A tryptophan, the bulkiest of the amino acids, sits right beside an arginine in one strand of this binding site. The target is a GNAT family acetyltransferase from Actinomycetes, and the binder is an 88-residue minibinder with a short strand and three helices. Every complex described here is a computed model, and every binding outcome is a prediction drawn from it, with nothing measured.

Target sequence: MSHSIAEAYVNPTTAWPRVVMEDGEVVGFIMGNFDPEAHEEIFRSCIWRINVDADAQGHGVGRFAVLALADEARSRGFDRLTVVWEPGEDGPEEFFTHVGFEVIGETQYGEAIGALAL

Starting binder: KPYRVEPPPREDLEEYYRIEREMIEELYEYLKERAEGKSEAELLALFRERPRELEEKYRKSPSRPYRLRPLGPMFAIVFKAIIEAIRR

Co-folded model of the target and the binder:
């Protein structure tokens, strides 16, 4: 297999991984990506992954994680935070729009692109 | 009970990257084996079908699949990289 596939997906020098802690317990995970040199602007300041523990869903963990990433993006001088998701009834679009993301377009594969102004 | 963020322990992050690498490599092999005679749209459909099966295989990680889990960079960036690798 080409080395480019694994390395293009995972870049530890631009990744910003965080866990969300509640009373010493991990209840969520978010991975941001900050790469001012990315060819596509939508990947320069973005959410790469977000996961919330099932027992913590509905308690604001995801929103807290996104806002923590947004604070970091703002501190680095980015003017927005982006995210890409697959449209659909079981997808995360209600979550992202509730946090304040606005759909600004779609990828060439039909995924929604959301942006949160910082 | 306030939330706070912190970096994951190094071992947990290394396991997360290992799982992601395994998933990407399995997707690459899966698509490569089925690529002959298929359009990019047909391969994209296969890619979308496969990621759910991979997530079920690797649910033991602390990032369990939930409705708040976006698959954004995994779909756009990863699929593009896989197709370019297959066609080289």
């Amino acid at each position: 297999m080409s080395h480019s596939i694994a390395e293009a997906y995972v870049n530890p020098t631009t990744a910003w991984p965080r866990v969300v802690m509640e009373d010493g317990e991990v209840v969520g995970f978010i991975m941001g990506n900050f790469d001012p040199e990315a060819h596509e602007e939508i990947f320069r300041s973005c959410i790469w992954r977000i996961n919330v523990d099932a027992d913590a869903q509905g308690h604001g963990v995801g929103r807290f994680a996104v806002l923590a990433l947004a604070d970091e993006a703002r501190s680095r001088g980015f003017d927005r935070l982006t995210v890409v998701w697959e449209p659909g009834e079981d997808g995360p679009e209600e979550f992202f729009t509730h946090v304040g993301f606005e759909v600004i377009g779609e990828t060439q594969y039909g995924e929604a692109i959301g942006a949160l102004a910082l | 009970k306030p939330y706070r963020v912190e970096p994951p322990p190094r071992e947990d992050l290394e396991e997360y990257y290992r799982i992601e690498r395994e998933m990407i490599e399995e997707l690459y092999e899966y698509l490569k084996e089925r690529a002959e005679g298929k359009s990019e749209a047909e391969l994209l459909a296969l890619f979308r079908e496969r990621p759910r099966e991979l997530e079920e295989k690797y649910r033991k990680s602390p990032s369990r699949p939930y409705r708040l889990r976006p698959l954004g960079p995994m779909f756009a960036i990863v699929f593009k990289a896989i197709i370019e690798a297959i066609r080289r």

Each mutant is made from the parent, meaning the best design so far, and is compared with it. Substitutions always refer to the binder.

## Y17H in the first helix

For Y17H, the model expects binding to hold. The binder's tyrosine rests against target V10 and M31, which the smaller histidine only grazes, and a salt bridge from binder K80 to target E40 also disappears. Close contact at position 17 seems dispensable here. The starting design remains the parent.

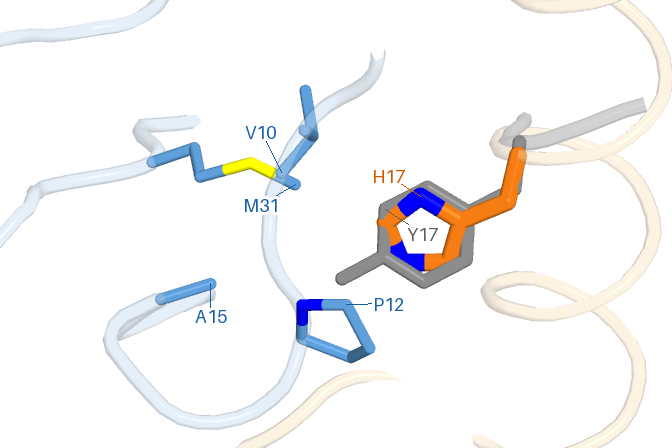
Y17H, with the old side chain in gray, the new one in orange, and target V10, P12, A15 and M31 in blue. In every panel, a dashed line is a polar contact in that particular model; the text follows the consensus of the predictions, so the two can differ.

## E40K in the second helix

The E40K mutant is predicted to bind about as tightly as the parent. The binder's glutamate hydrogen-bonds to target Y109, whereas lysine merely brushes Y109 and its neighbor Q108. That bond probably contributes little, as is common where water can take over as a partner.

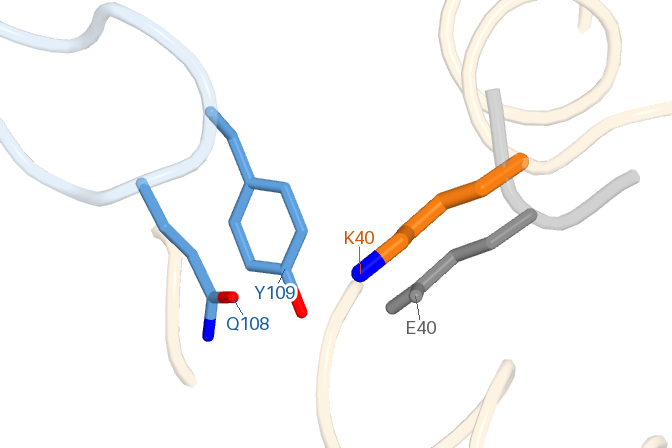
E40K beside target Q108 and Y109.

## K1H/P7D on either side of the strand

Per the model, K1H/P7D moves binding neither up nor down. Binder position 1 loses its contact with target E22, while position 7 goes from touching target R18 to forming a salt bridge with it. Elsewhere, binder Y66 and A76 reach target V26 and Y109 respectively, and binder L68 leaves target V52. The substitutions may offset each other, or each may matter little.

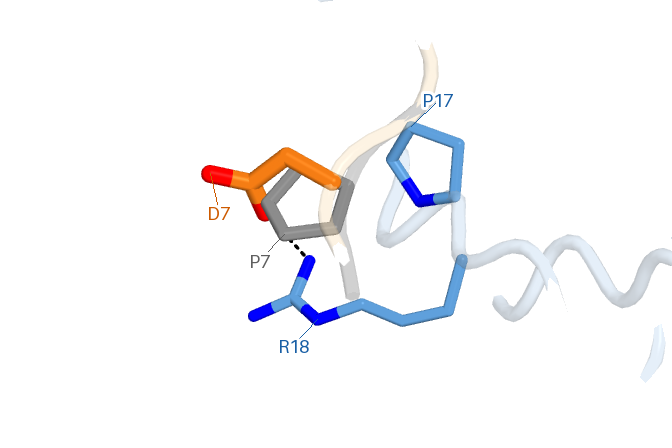
P7D with target P17 and R18.

## Y3E near the N-terminus

The prediction for Y3E is a neutral change. The binder's tyrosine lies against target V20, E22, V27, V61 and F64 and hydrogen-bonds to the backbone of target H59. Glutamate keeps the E22 contact and makes hydrogen bonds with the backbone of target M21 and D23, though it sits near D23's like charge. Binder P2 and V5 pick up target F64 and V20, which may compensate for the missing ring.

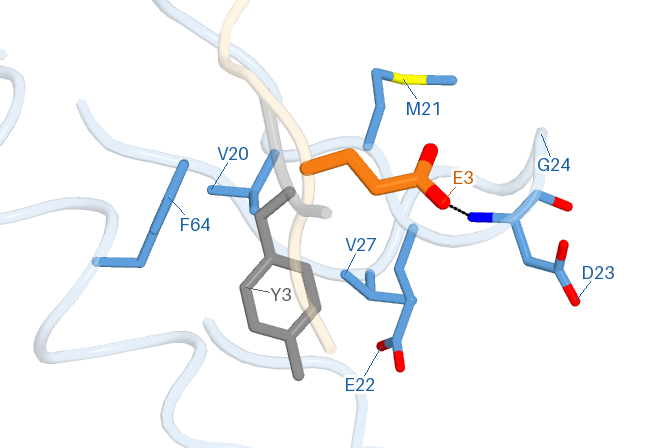
Y3E among target V20, M21, E22, D23, V27 and F64.

## L71F in the loop before the third helix

L71F is likely a wash for predicted binding. The leucine has no consistent target contact in this parent, and the phenylalanine adds only a backbone hydrogen bond to target R49, so its ring appears to find little to do. Binder A76 gains target Y109, while binder K80 loses its salt bridge to target E40.

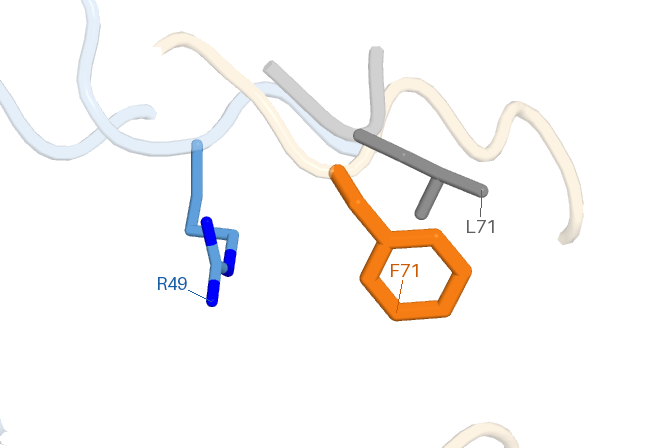
L71F next to target R49.

## E25W in the first helix

With E25W, the model expects binding to stay level. The glutamate makes no lasting contact, and tryptophan reaches target I5, while binder L68 slips away from target V52. Adding a large hydrophobic side chain here is apparently not enough to make a difference.

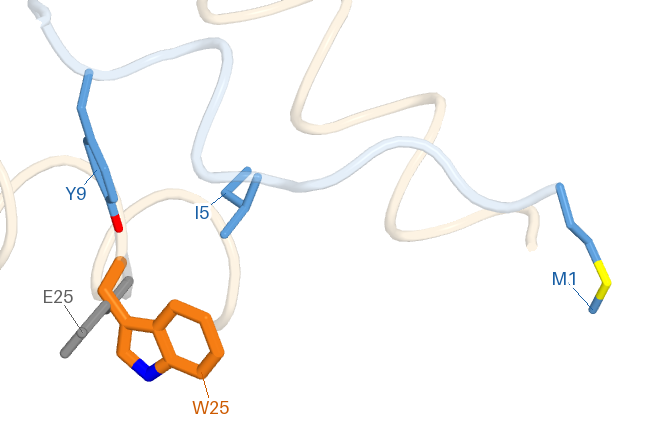
E25W with target M1, I5 and Y9.

## R4Y/V5L in the strand

The R4Y/V5L mutant has about the same predicted affinity as the parent. Binder position 4 keeps its backbone pairing and its contact with target M21. At position 5, leucine retains valine's contacts with target R18, F64 and A68 and extends to target W16 and V20. The salt bridge from binder K80 to target E40 is lost. There seems to be room for a larger side chain, with no net reward in this pair.

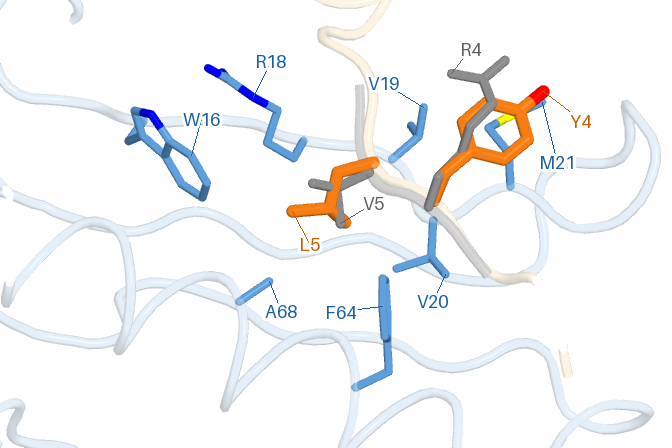
R4Y/V5L against target W16, R18, V20, M21, F64 and A68.

## P51R in the second helix

Modelled binding moves upward after P51R. Proline has no regular partner on the target, but arginine forms a salt bridge with target E86, which binder R48 already engages. Binder L68 loses its contact with target V52. The likely source of the gain is a long, positive side chain reaching an acidic loop residue, though removing a proline may also steady the helix. P51R is carried forward into the new parent.

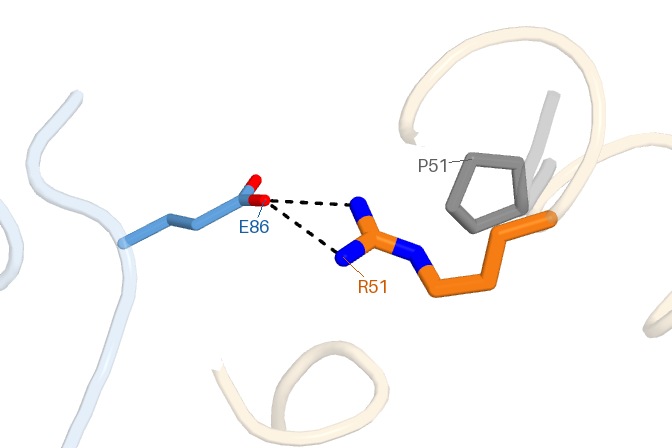
P51R and target E86.

## R4Y on its own

R4Y comes out as a neutral change in the prediction. Either residue touches target M21 and pairs with its backbone, a hydrogen bond that needs no particular side chain. Binder K1 and V5 gain contacts with target E22 and V20, and binder V78 loses target A8. This agrees with the earlier double mutant, and the parent keeps R4.

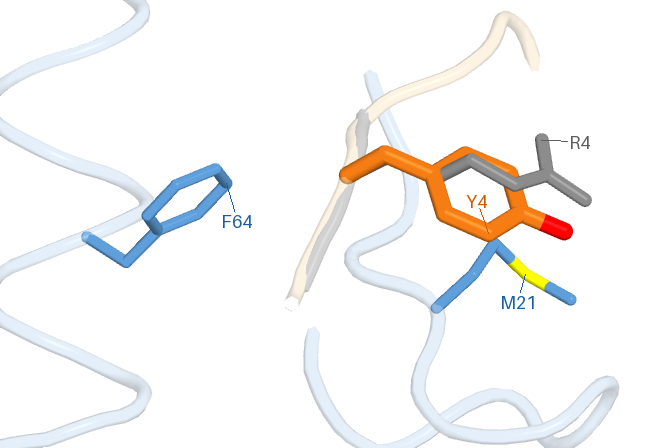
R4Y near target M21 and F64.

## E6A/R21I in the strand and first helix

E6A/R21I is predicted to be a wash. Alanine preserves the backbone hydrogen bond to target V19 but no longer reaches target M21. Binder position 21 shifts from target Y9 to H3 and A6, and binder I24 similarly trades target A8 and Y9 for A6. Among other small changes, contacts along the target's first helix seem to be rearranged without being improved.

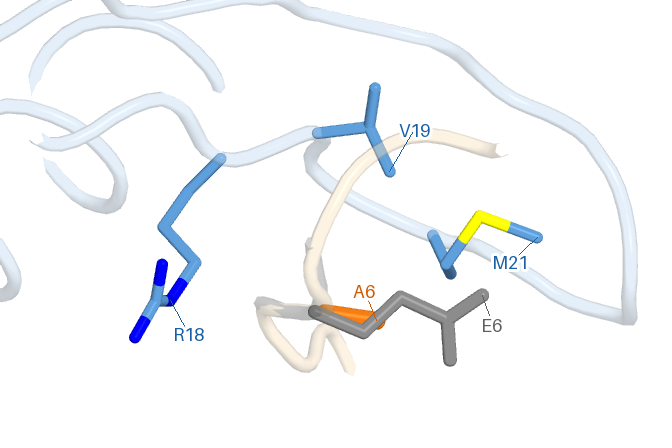
E6A alongside target R18, V19 and M21.

## Y16I in the first helix

For Y16I, the model expects no real change in binding. Tyrosine spans target F29 and M31, and the shorter isoleucine reaches only F29. Binder L68 and P73 meanwhile gain target V52 and I47. A hydrophobic side chain that still covers F29 may be sufficient.

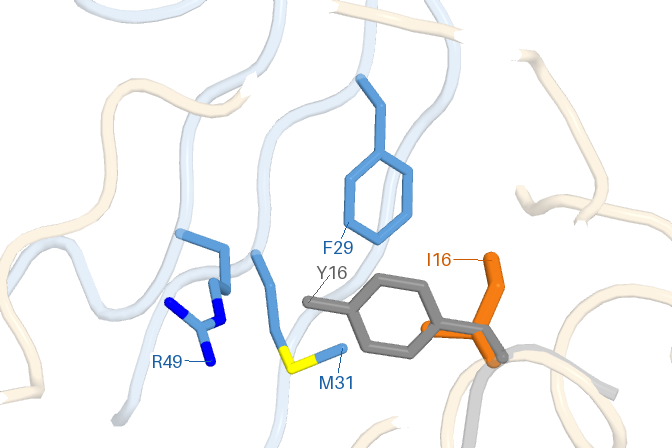
Y16I with target F29, M31 and R49.

## V5D in the strand

The V5D mutant is computed to bind about as well as the parent. Aspartate gives up valine's hydrophobic contacts with target F64 and A68, but stays against target R18 and adds a salt bridge and a backbone hydrogen bond to it. Farther off, binder R52 pairs with target E86. Position 5 borders both charged and nonpolar surface, which could explain why it accepts either chemistry.

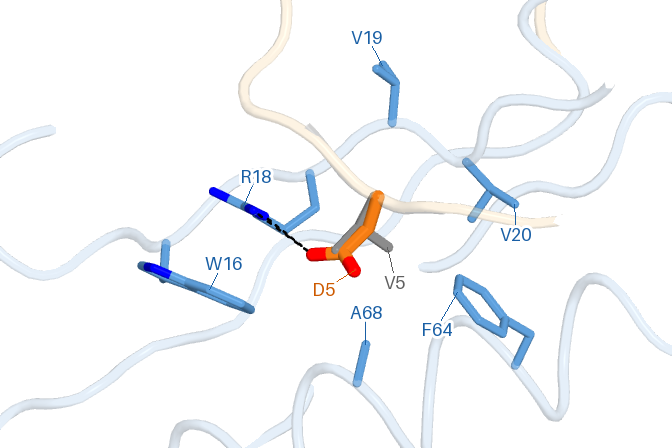
V5D among target W16, R18, V20, F64 and A68.

## L68H in the loop before the third helix

In the model, L68H shifts binding in neither direction. Leucine lies along target G28, N51 and D53, with a backbone hydrogen bond to N51, whereas histidine only skims target N51 and V52. A salt bridge appears between binder R52 and target E86 and might compensate, but the local contacts do not explain the tolerance.

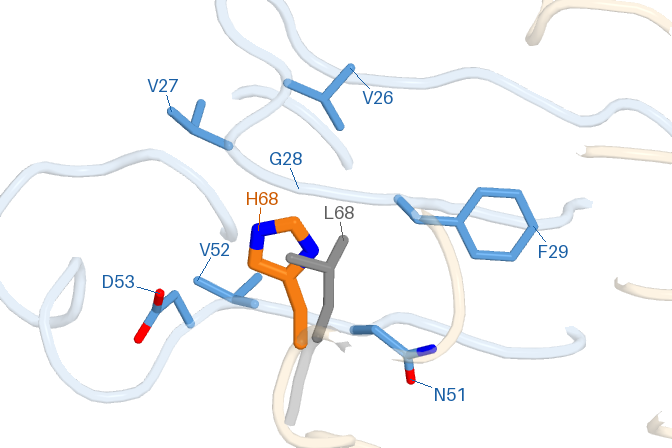
L68H near target G28, N51, V52 and D53.

## Y3R near the N-terminus

The computed verdict on Y3R is neutral. Arginine keeps tyrosine's contacts with target V20, V61 and F64 and its hydrogen bond to the target H59 backbone, loses target V27, and forms a salt bridge with target E22. Binder R88 also gains a hydrogen bond to target S4. The long hydrocarbon stem of the new arginine plausibly stands in for much of the ring.

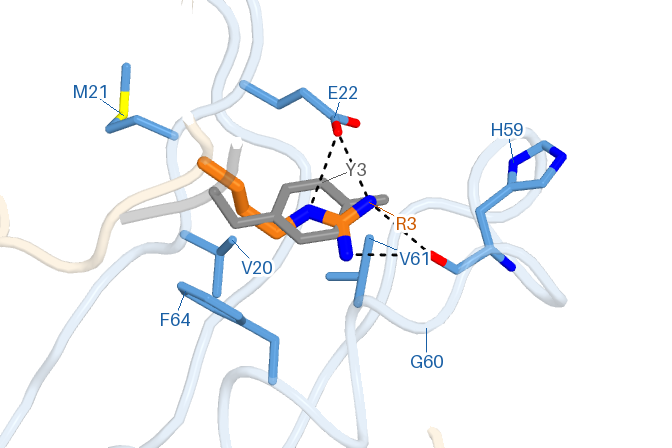
Y3R with target V20, E22, H59, V61 and F64.

## P65L in the loop after the second helix

P65L is likely an improvement, according to the model. Both residues touch target F29 and make a backbone hydrogen bond to target N51, so the direct contacts do not explain it. The differences lie elsewhere: binder L68, F75 and A76 gain target V52, V84 and Y109 respectively, while some contacts with target A8 and Y9 drop away. Replacing a rigid proline may let the loop settle more comfortably. P65L joins P51R in the parent.

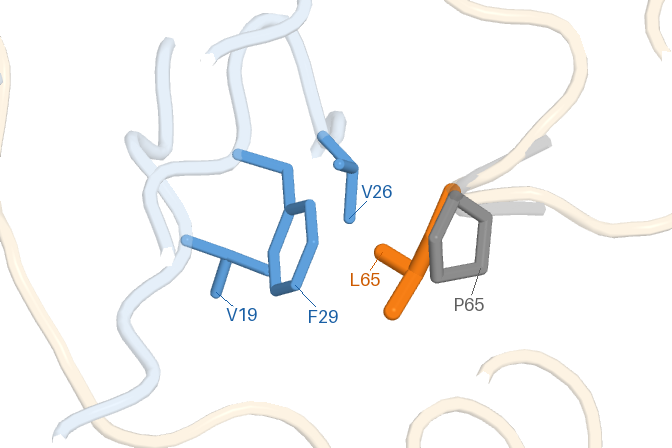
P65L beside target V19, V26 and F29.

## Y16F in the first helix

After Y16F, binding is expected to hold steady. Phenylalanine keeps the ring against target F29 and M31 and also touches target R49. Binder A85 gains target M1, and binder L68 loses target V27. Together with Y16I, this suggests that the tyrosine hydroxyl is unnecessary.

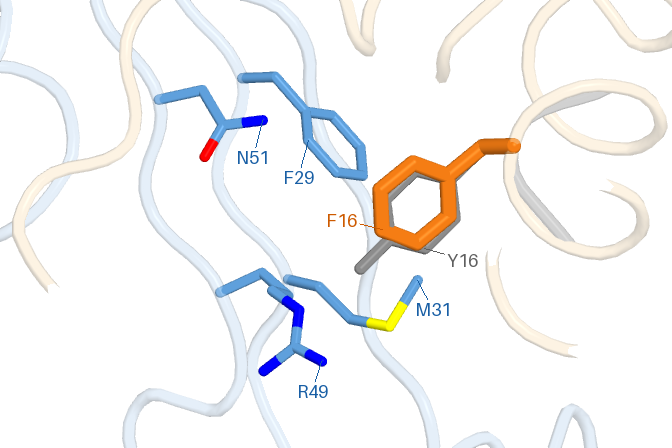
Y16F with target F29, M31, R49 and N51.

## K1S/R69Q in separate loops

The K1S/R69Q mutant is predicted to bind more tightly than the parent. Binder position 1 exchanges a salt bridge with target D23 for contact with target F64, while position 69 keeps its backbone pairing with target V52. Binder R21 regains target Y9, and binder I24 and V78 return to target A8. A better fit along that part of the target may contribute, but neither substitution is tested alone, so the credit cannot be assigned. Both are carried forward.

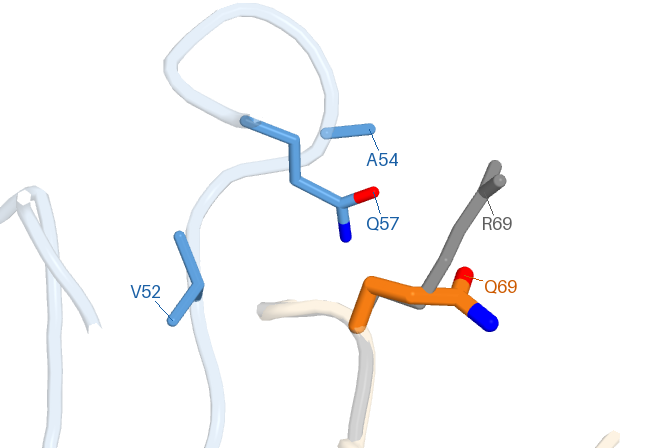
R69Q near target V52, A54 and Q57.

## K60R in the second helix

Per the model, K60R leaves binding where it is. Neither lysine nor arginine makes a persistent contact with the target, and the charge is unchanged, so the interface probably feels little difference. The parent keeps K60.

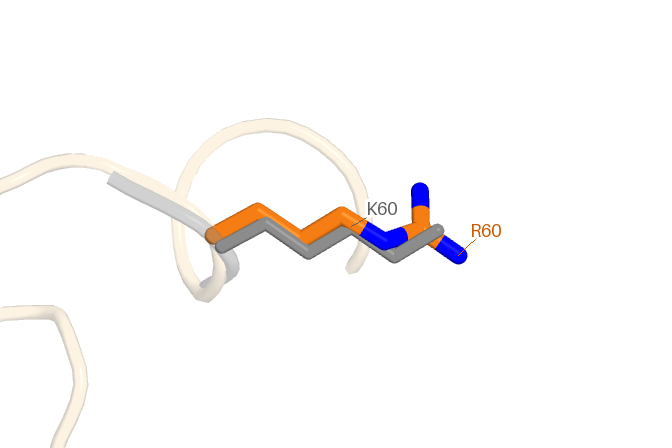
K60R, with no target residue close enough to be drawn.

## What this target wants from a binder

The best design of the series is K1S/P51R/P65L/R69Q. It ranks far above the start in predicted binding, and its interface is modelled with confidence.

Final binder: SPYRVEPPPREDLEEYYRIEREMIEELYEYLKERAEGKSEAELLALFRERRRELEEKYRKSPSRLYRLQPLGPMFAIVFKAIIEAIRR

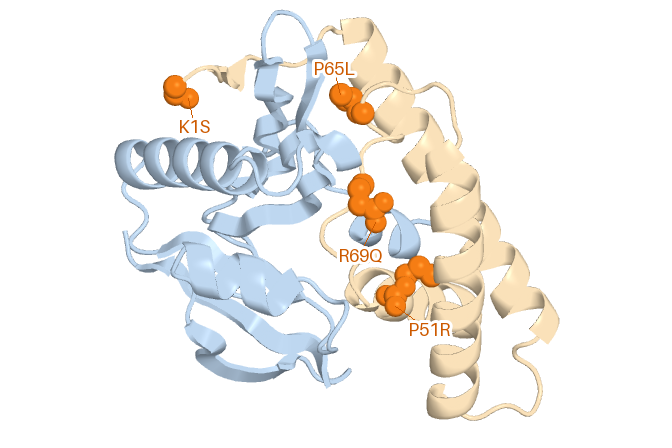
The whole final complex, with the target in pale blue, the binder in pale orange and the side chains that differ from the start as orange spheres.

The predictions favor a binder that pairs its backbone with the target's strands. Binder R4 and E6 do this with target M21 and V19, and binder Q69 and L71 with target V52 and I50. The pairing at positions 4, 6 and 69 survives the side-chain changes tried there, so placement of the backbone seems to be the main requirement.

Around those bonds, the favored design covers nonpolar surface with hydrophobic side chains. Binder Y3 and V5 sit by target F64, binder Y16 and L65 share target F29, and binder F75 meets target F43, W48 and V84. Binder I24 and Y28 lie against target I5, while binder L44, A76 and F79 surround target Y109. Leucine is preferred over proline at binder position 65. Position 16 accepts tyrosine, phenylalanine or isoleucine, and positions 3 and 5 even take charged residues that find polar partners.

For charge, the predictions favor arginine at binder position 51, joining R48 at target E86. Binder E20 and E55 complement target R49, although neither is varied in this series. Serine at position 1 and glutamine at position 69 are favored as a pair.

No mutant here is predicted to be clearly worse than its parent, so the series identifies no forbidden side chain. The thing to avoid is counting on extra bulk or a new contact alone: tryptophan at 25, phenylalanine at 71 and salt bridges from positions 3, 5 and 7 all appear in mutants with no predicted gain. The predictions favor keeping the backbone pairing and hydrophobic cover, with leucine in the loop over target F29 and positive charge facing target E86.